User: The target is 3-dehydroquinate dehydratase, with this sequence: MKILVIQGPNLNMLGHRDPRLYGMVTLDQIHEIMQTFVKQGNLDVELEFFQTNFEGEIIDKIQESVGSDYEGIIINPGAFSHTSIAIADAIMLAGKPVIEVHLTNIQAREEFRKNSYTGAACGGVIMGFGPLGYNMALMAMVNILAEMKAFQEAQKNNPNNPINNQK

The starting antibody Fv is: VH: EVQLVESGGGLVKPGGSLKLSCTASGFTFSKYDMSWVRQTPEKRLEWVAFINKDGDRIYYPDTVKGRFTISRDNAENTLYLQMSSLKSEDTAIYYCARHDYGFPAYWGLGTTLTVSS VL: DIQMTQSPSSLSASLGGRVTITCKASQDTMHILAWYQHKPGKGPRLLIHYVLILAPGIPSRFSGSGSGRDYSFSISNLEPEDVATYYCLQLSSDDSFGAGTKLELK

This is the structural model for those sequences.
């Protein structure tokens, strides 16, 4: 199964500022942790990573996933979570599972950060677990996709399904 | 097999200088971030210096900033720690460490620095 | 500056037993926390990173848990080779090691 991981604005700067104030963990290291999780779990998963600071590029990347071989999206939209109806609309039109991730617990932040417009469009939101949250999202995505495939197989054998019409 | 071998420790008087070296083998040195971490006589571990794989990101705690300089030579697979204005508080075993997953993961055996009158 | 309070400072346990060591942070570490084993004359050994992920080659009798500010490390089925000092490390905003826990066998 192929899963698209989208990283929003400023996430490319993780670990690039003073690590004594902002930590030493970089986005590449988060991606390495996810790849290690796939390998150690023997998961049949291919991860593709995409990072941008531009709202429109997130929308375009989600739109590219429509009709593609991507089966799910894990997204950290950064600050756009709190402002972007446009990304939320793109998520709703993706036609596949989308899980939102935040490194911090946004419910413990400033009032304007408590709303996630993009999170409301997702199937679920994971927050407050730091880099580990991405592995949690990946495990959830794998289970969701496995359940969807099992349901689709059951529908192929369902006599009430129009696809099973004889002819 | 990852190997890190520290050298250059010794006895130095307060105010003195010393350069530590760490020779790396068994991996592609230029692909990894590196650190120096020390263990004090009280058995506390203290991060001393960090350098990223490209050498363009270097960080020190306030206790050593301005006195210690980390550097690397990726062609020679060697990490360095130049120490100056040494104090008795700098007495420790100094470890070279390779970072994996953002953490110091593989450590050498250490080299001992003693700063004493 | 995140302060790490590691407890206990020392402990004794029997072979085959189980021990638990804790680290409490002054602030949320965002799960950027690791556990190390250190034996005299050797370099520290990474056991667990990101709270609960075992480093390569580390047996499953080592485990970690916790969230926010409160983290635990456990060794089950204690063996003679587990005699060591154990440290936590956080890297979320700066770096800080716990003070260490010396494990001895009865």

Expert: Every structure and outcome here is predicted by a model, and none comes from a binding measurement.

User: Numbering each chain sequentially, what does VH D33→F in CDR-H1 do?

Expert: Predicted affinity decreases, so the starting design remains the parent. A small acid becomes an aromatic ring, but neither version is placed reliably on the target, so contacts cannot explain the difference.

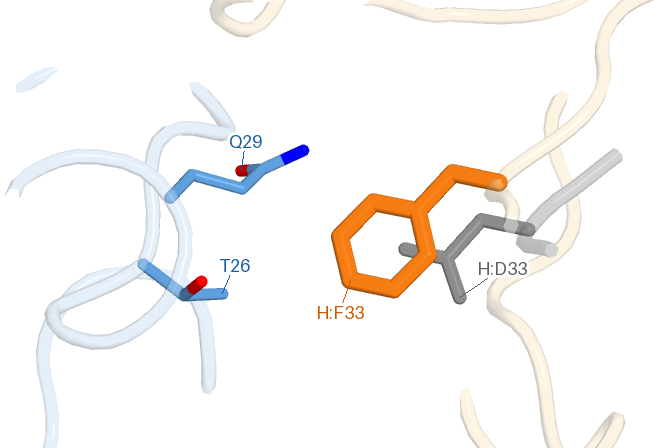
VH D33→F with target T26 and Q29, showing the old side chain in gray, the new one in orange and target residues in blue. In every panel, a dashed line is a polar contact in that particular model; only those that persist from model to model count as bonds in the text.

User: What about VL D94→L in CDR-L3?

Expert: Predicted affinity increases greatly, and this design becomes the parent. The antibody now has a defined placement, with VL L94 resting against target P19 and R20 and forming a backbone-to-backbone hydrogen bond with P19. Leucine probably suits the proline ring and arginine's hydrocarbon stem better than aspartate does.

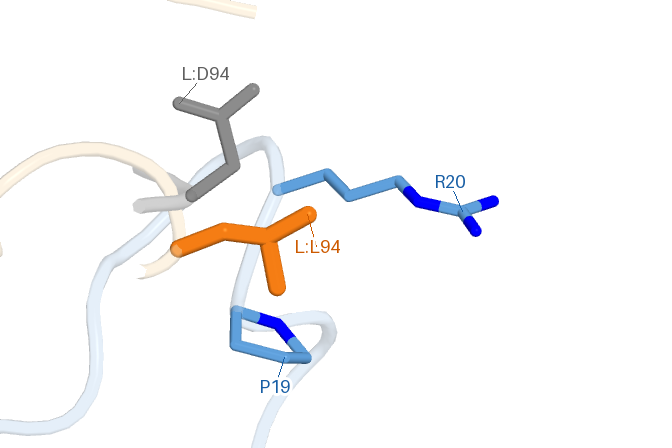
VL D94→L with target P19 and R20.

User: And VL S93→I/D95→W, on either side of that leucine?

Expert: Predicted affinity is about unchanged, and the parent stays. VL I93 trades serine's hydrogen bond to the target R20 backbone for nonpolar contact, while VL W95 lies against target M24, which aspartate only grazed.

Elsewhere, VH Y59 gains a hydrogen bond to the target R17 backbone and VL L91 meets target M24, but hydrogen bonds from VL L54 to target Q40 and VL S92 to target G23 disappear. Gains and losses may cancel.

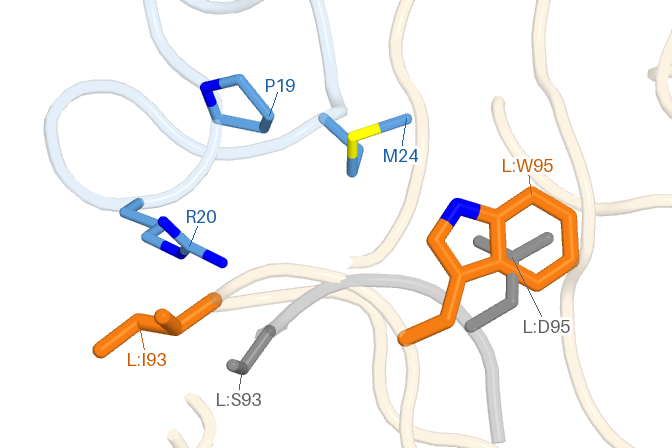
VL S93→I/D95→W with target P19, R20 and M24.

User: How does VL H31→I in CDR-L1 fare?

Expert: It is predicted to be very harmful and is discarded. Histidine sits against target F129, whereas the isoleucine design has no dependable placement. A flat, polar ring may fit there better than a branched hydrocarbon.

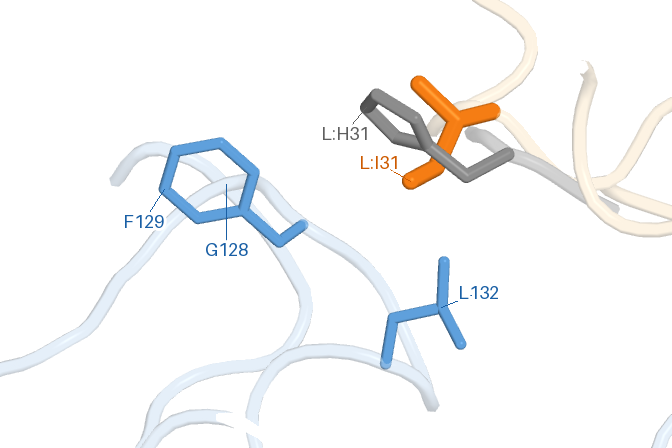
VL H31→I with target G128, F129 and L132.

User: What happens with VL P56→A in CDR-L2?

Expert: The substitution is predicted to be harmless, though it is not kept. Proline's glancing contact with target Q40 goes, as does the VL L54 backbone hydrogen bond to that glutamine, suggesting that this contact contributes little.

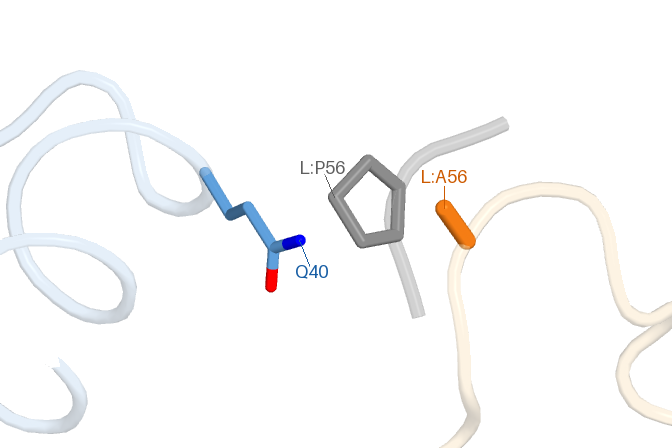
VL P56→A with target Q40.

User: What about VL M30→N/I53→M, in CDR-L1 and CDR-L2?

Expert: Predicted affinity increases, and both substitutions enter the parent. VL M30 lay against target T104, while the smaller, polar asparagine only brushes target L103 and G128 through P131. VL M53 keeps isoleucine's contact with target L132 and also reaches F37. A longer, flexible side chain plausibly suits that hydrophobic patch, but neither substitution can be credited alone.

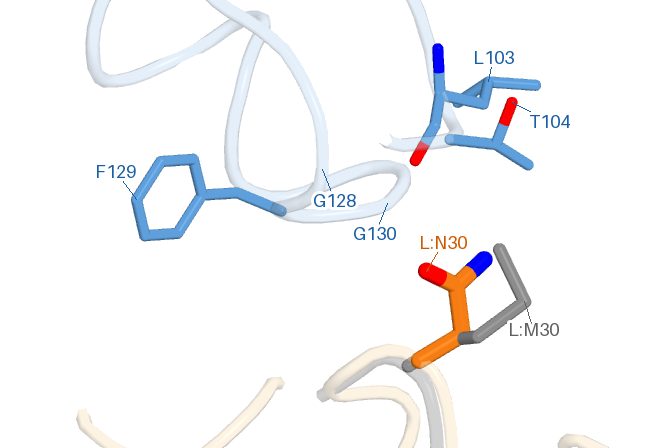
VL M30→N with target L103, T104, G128, F129 and G130.

User: And VH F50→W/VL Y50→D, in CDR-H2 and CDR-L2?

Expert: Predicted affinity decreases sharply, so the parent stands. In the parent, VH F50 contacts target M24, and VL Y50 covers target I33 and P131. The new design cannot be placed with certainty. Tryptophan may crowd its site, or aspartate may put a charge against nonpolar surface, but the effects are not separated.

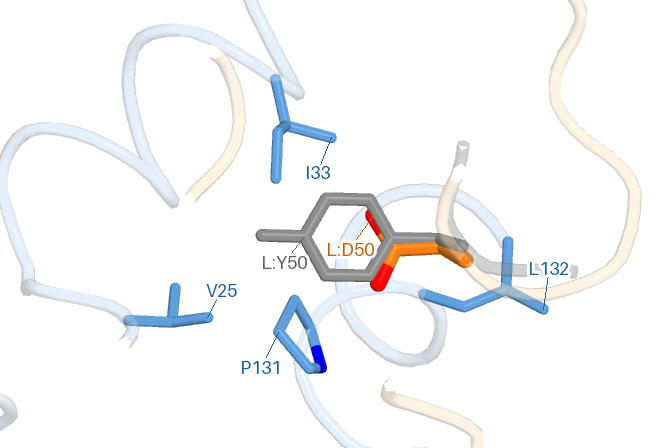
VL Y50→D with target V25, I33, P131 and L132.

User: What does VH F50→M/VL L91→Y do, in CDR-H2 and CDR-L3?

Expert: This pair is predicted to be very harmful and is dropped. It removes the VH ring beside target M24 and enlarges a VL leucine that skims target G23 and M24. No reliable complex emerges, which could reflect the lost ring, crowding by tyrosine, or both.

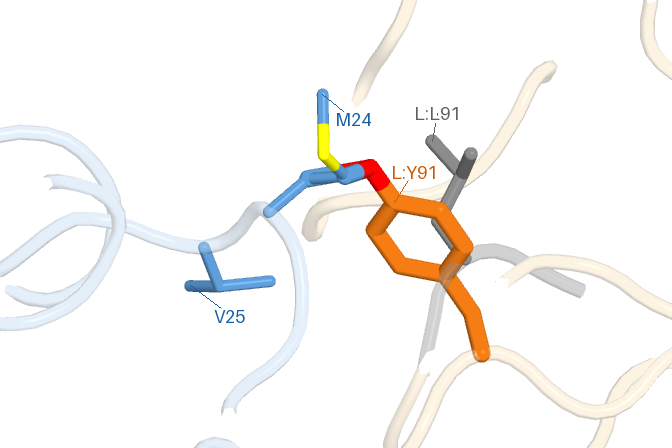
VL L91→Y with target M24 and V25.

User: How about VH R57→M/G102→D, in CDR-H2 and CDR-H3?

Expert: There is a large decrease in predicted affinity, and neither is kept. In the parent, VH R57 hydrogen-bonds to the target G15 backbone and leans on H16, while VH G102 just reaches target Q29. The new design's placement is uncertain. Methionine cannot donate that hydrogen bond, and aspartate adds bulk and charge, so either could be responsible.

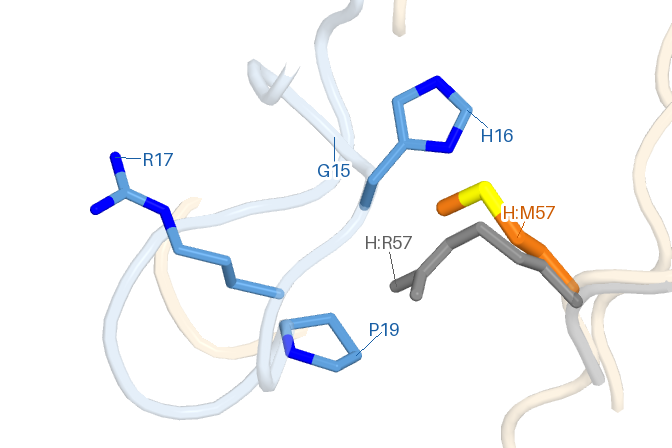
VH R57→M, laid onto the parent's pose, with target G15, H16, R17 and P19.

User: What about VL D95→M in CDR-L3?

Expert: It is predicted to be helpful and joins the parent. Aspartate had no consistent target contact, whereas methionine settles against target M24. VL S93 also gains contact with target R20, and the backbone hydrogen bond between VL L94 and target P19, missing in the preceding parent, returns. A flexible, nonpolar partner for M24 seems to help seat the loop.

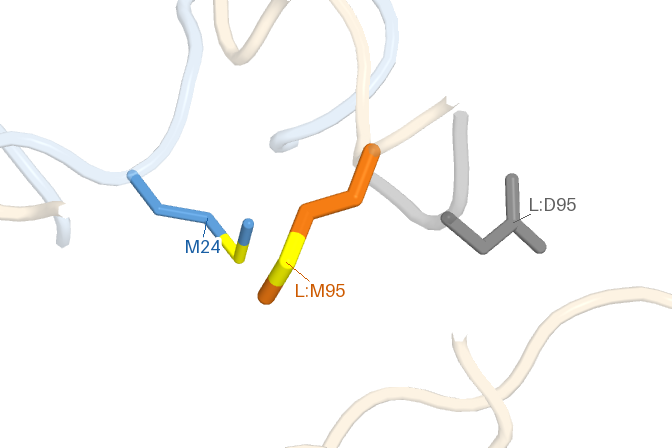
VL D95→M with target M24.

User: And VH Y101→F in CDR-H3?

Expert: Predicted affinity holds about level, so tyrosine stays. Both residues lie against target E32, I33 and T36 and hydrogen-bond to E32 through their backbone. The hydroxyl appears dispensable.

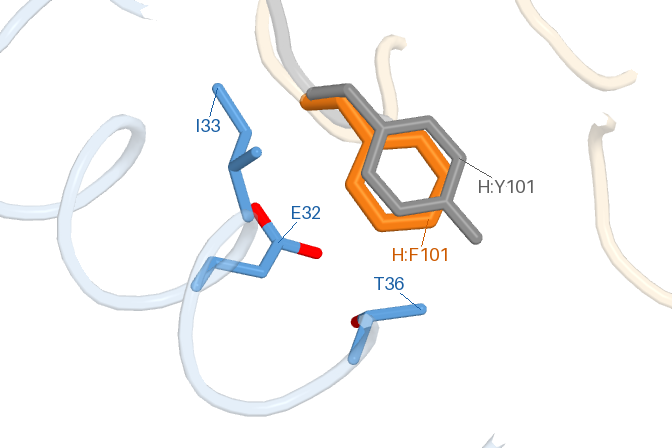
VH Y101→F with target E32, I33 and T36.

User: What does VH Y32→H in CDR-H1 do?

Expert: It is predicted to be harmless and is not carried forward. Neither ring makes lasting contact with the target. A close approach of positive charges, between VH framework K65 and target R20, disappears without evident benefit.

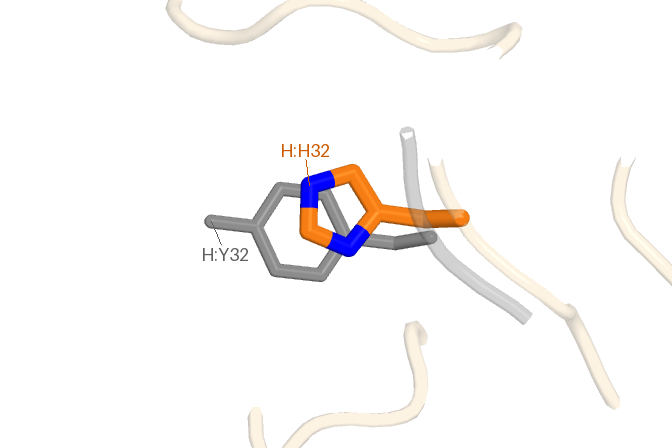
VH Y32→H, with no target residue near enough to draw.

User: How does VL S93→Y in CDR-L3 fare?

Expert: Predicted affinity decreases, and the parent keeps serine. Tyrosine still contacts target R20 and adds L21, but gives up serine's hydrogen bond to the R20 backbone. The extra surface apparently does not repay that loss. Isoleucine lost the same bond earlier, when the accompanying tryptophan may have masked the cost.

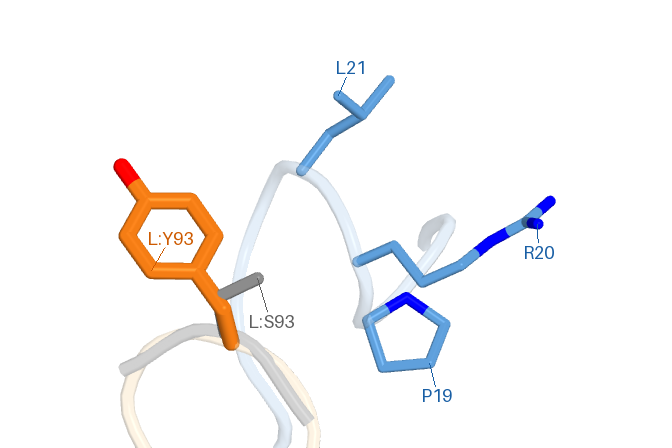
VL S93→Y with target P19, R20 and L21.

User: What about VH F50→Y in CDR-H2?

Expert: Little changes in predicted affinity, and phenylalanine remains. Either ring rests on target M24, so there seems to be room for a hydroxyl but no reward for it. Tryptophan and methionine appear here only in paired substitutions, so their own effects remain unknown.

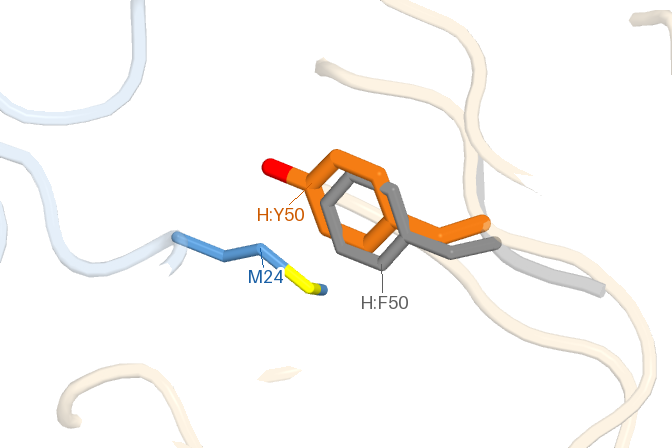
VH F50→Y with target M24.

User: And VH G102→P/VL S92→I, in CDR-H3 and CDR-L3?

Expert: Together they are predicted to be very harmful, and the parent is retained. There, VH G102 lightly touches target Q29, and VL S92 forms a backbone-to-backbone hydrogen bond with target G23. The substituted antibody has no well-defined placement. Rigid proline or branched isoleucine could distort its loop. Both designs that replace VH G102 fare badly, but each carries another substitution.

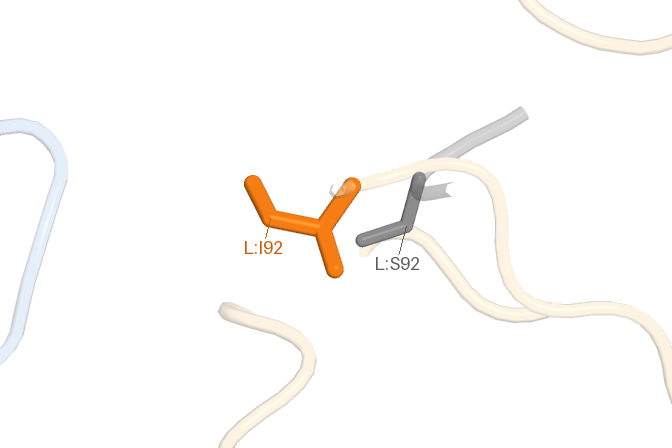
VL S92→I, with no target residue near enough to draw.

User: Which design is best overall?

Expert: The one carrying VL M30→N/I53→M/D94→L/D95→M, with VH unchanged. Its predicted affinity is far above the starting design's, and its interface is modelled with confidence.

Its sequence is: VH: EVQLVESGGGLVKPGGSLKLSCTASGFTFSKYDMSWVRQTPEKRLEWVAFINKDGDRIYYPDTVKGRFTISRDNAENTLYLQMSSLKSEDTAIYYCARHDYGFPAYWGLGTTLTVSS VL: DIQMTQSPSSLSASLGGRVTITCKASQDTNHILAWYQHKPGKGPRLLIHYVLMLAPGIPSRFSGSGSGRDYSFSISNLEPEDVATYYCLQLSSLMSFGAGTKLELK

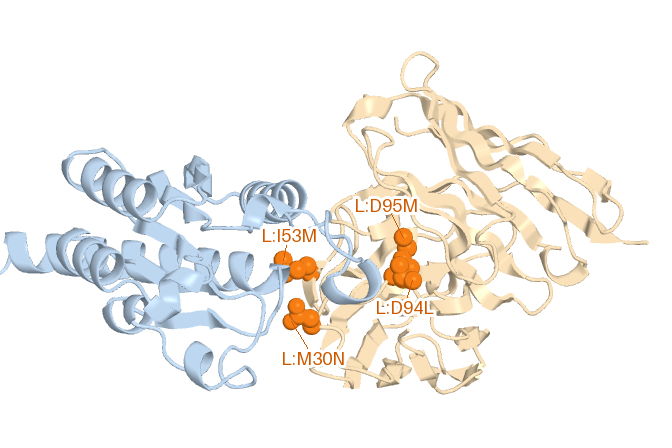
The whole final complex, with the target in pale blue, the binder in pale orange and side chains that differ from the start as orange spheres.

User: What does this target want from a binder?

Expert: The predictions most clearly favor nonpolar side chains over aspartate in CDR-L3: leucine at VL 94 against target P19 and R20, and methionine at VL 95 against target M24. Beside them, they favor a small hydrogen-bonding serine at VL 93. They also prefer histidine to isoleucine at VL 31, where the final design contacts target F129 and hydrogen-bonds to the G128 backbone. VL N30 and M53 are favored as a pair, with the methionine spanning target F37 and L132.

Aromatic rings cover further target surface. Phenylalanine and tyrosine serve about equally at VH 50, on target M24, and at VH 101, on target E32, I33 and T36. VL 56 and VH 32 seem to matter little.

The predictions argue against adding bulk or hydrophobicity at the expense of side-chain hydrogen bonds to the target backbone. On the weaker evidence of paired substitutions, they also favor keeping VH R57 and G102 and VL Y50, L91 and S92, and avoiding charge against target I33 and P131 or larger, stiffer residues where the loops approach target G23, M24 and Q29.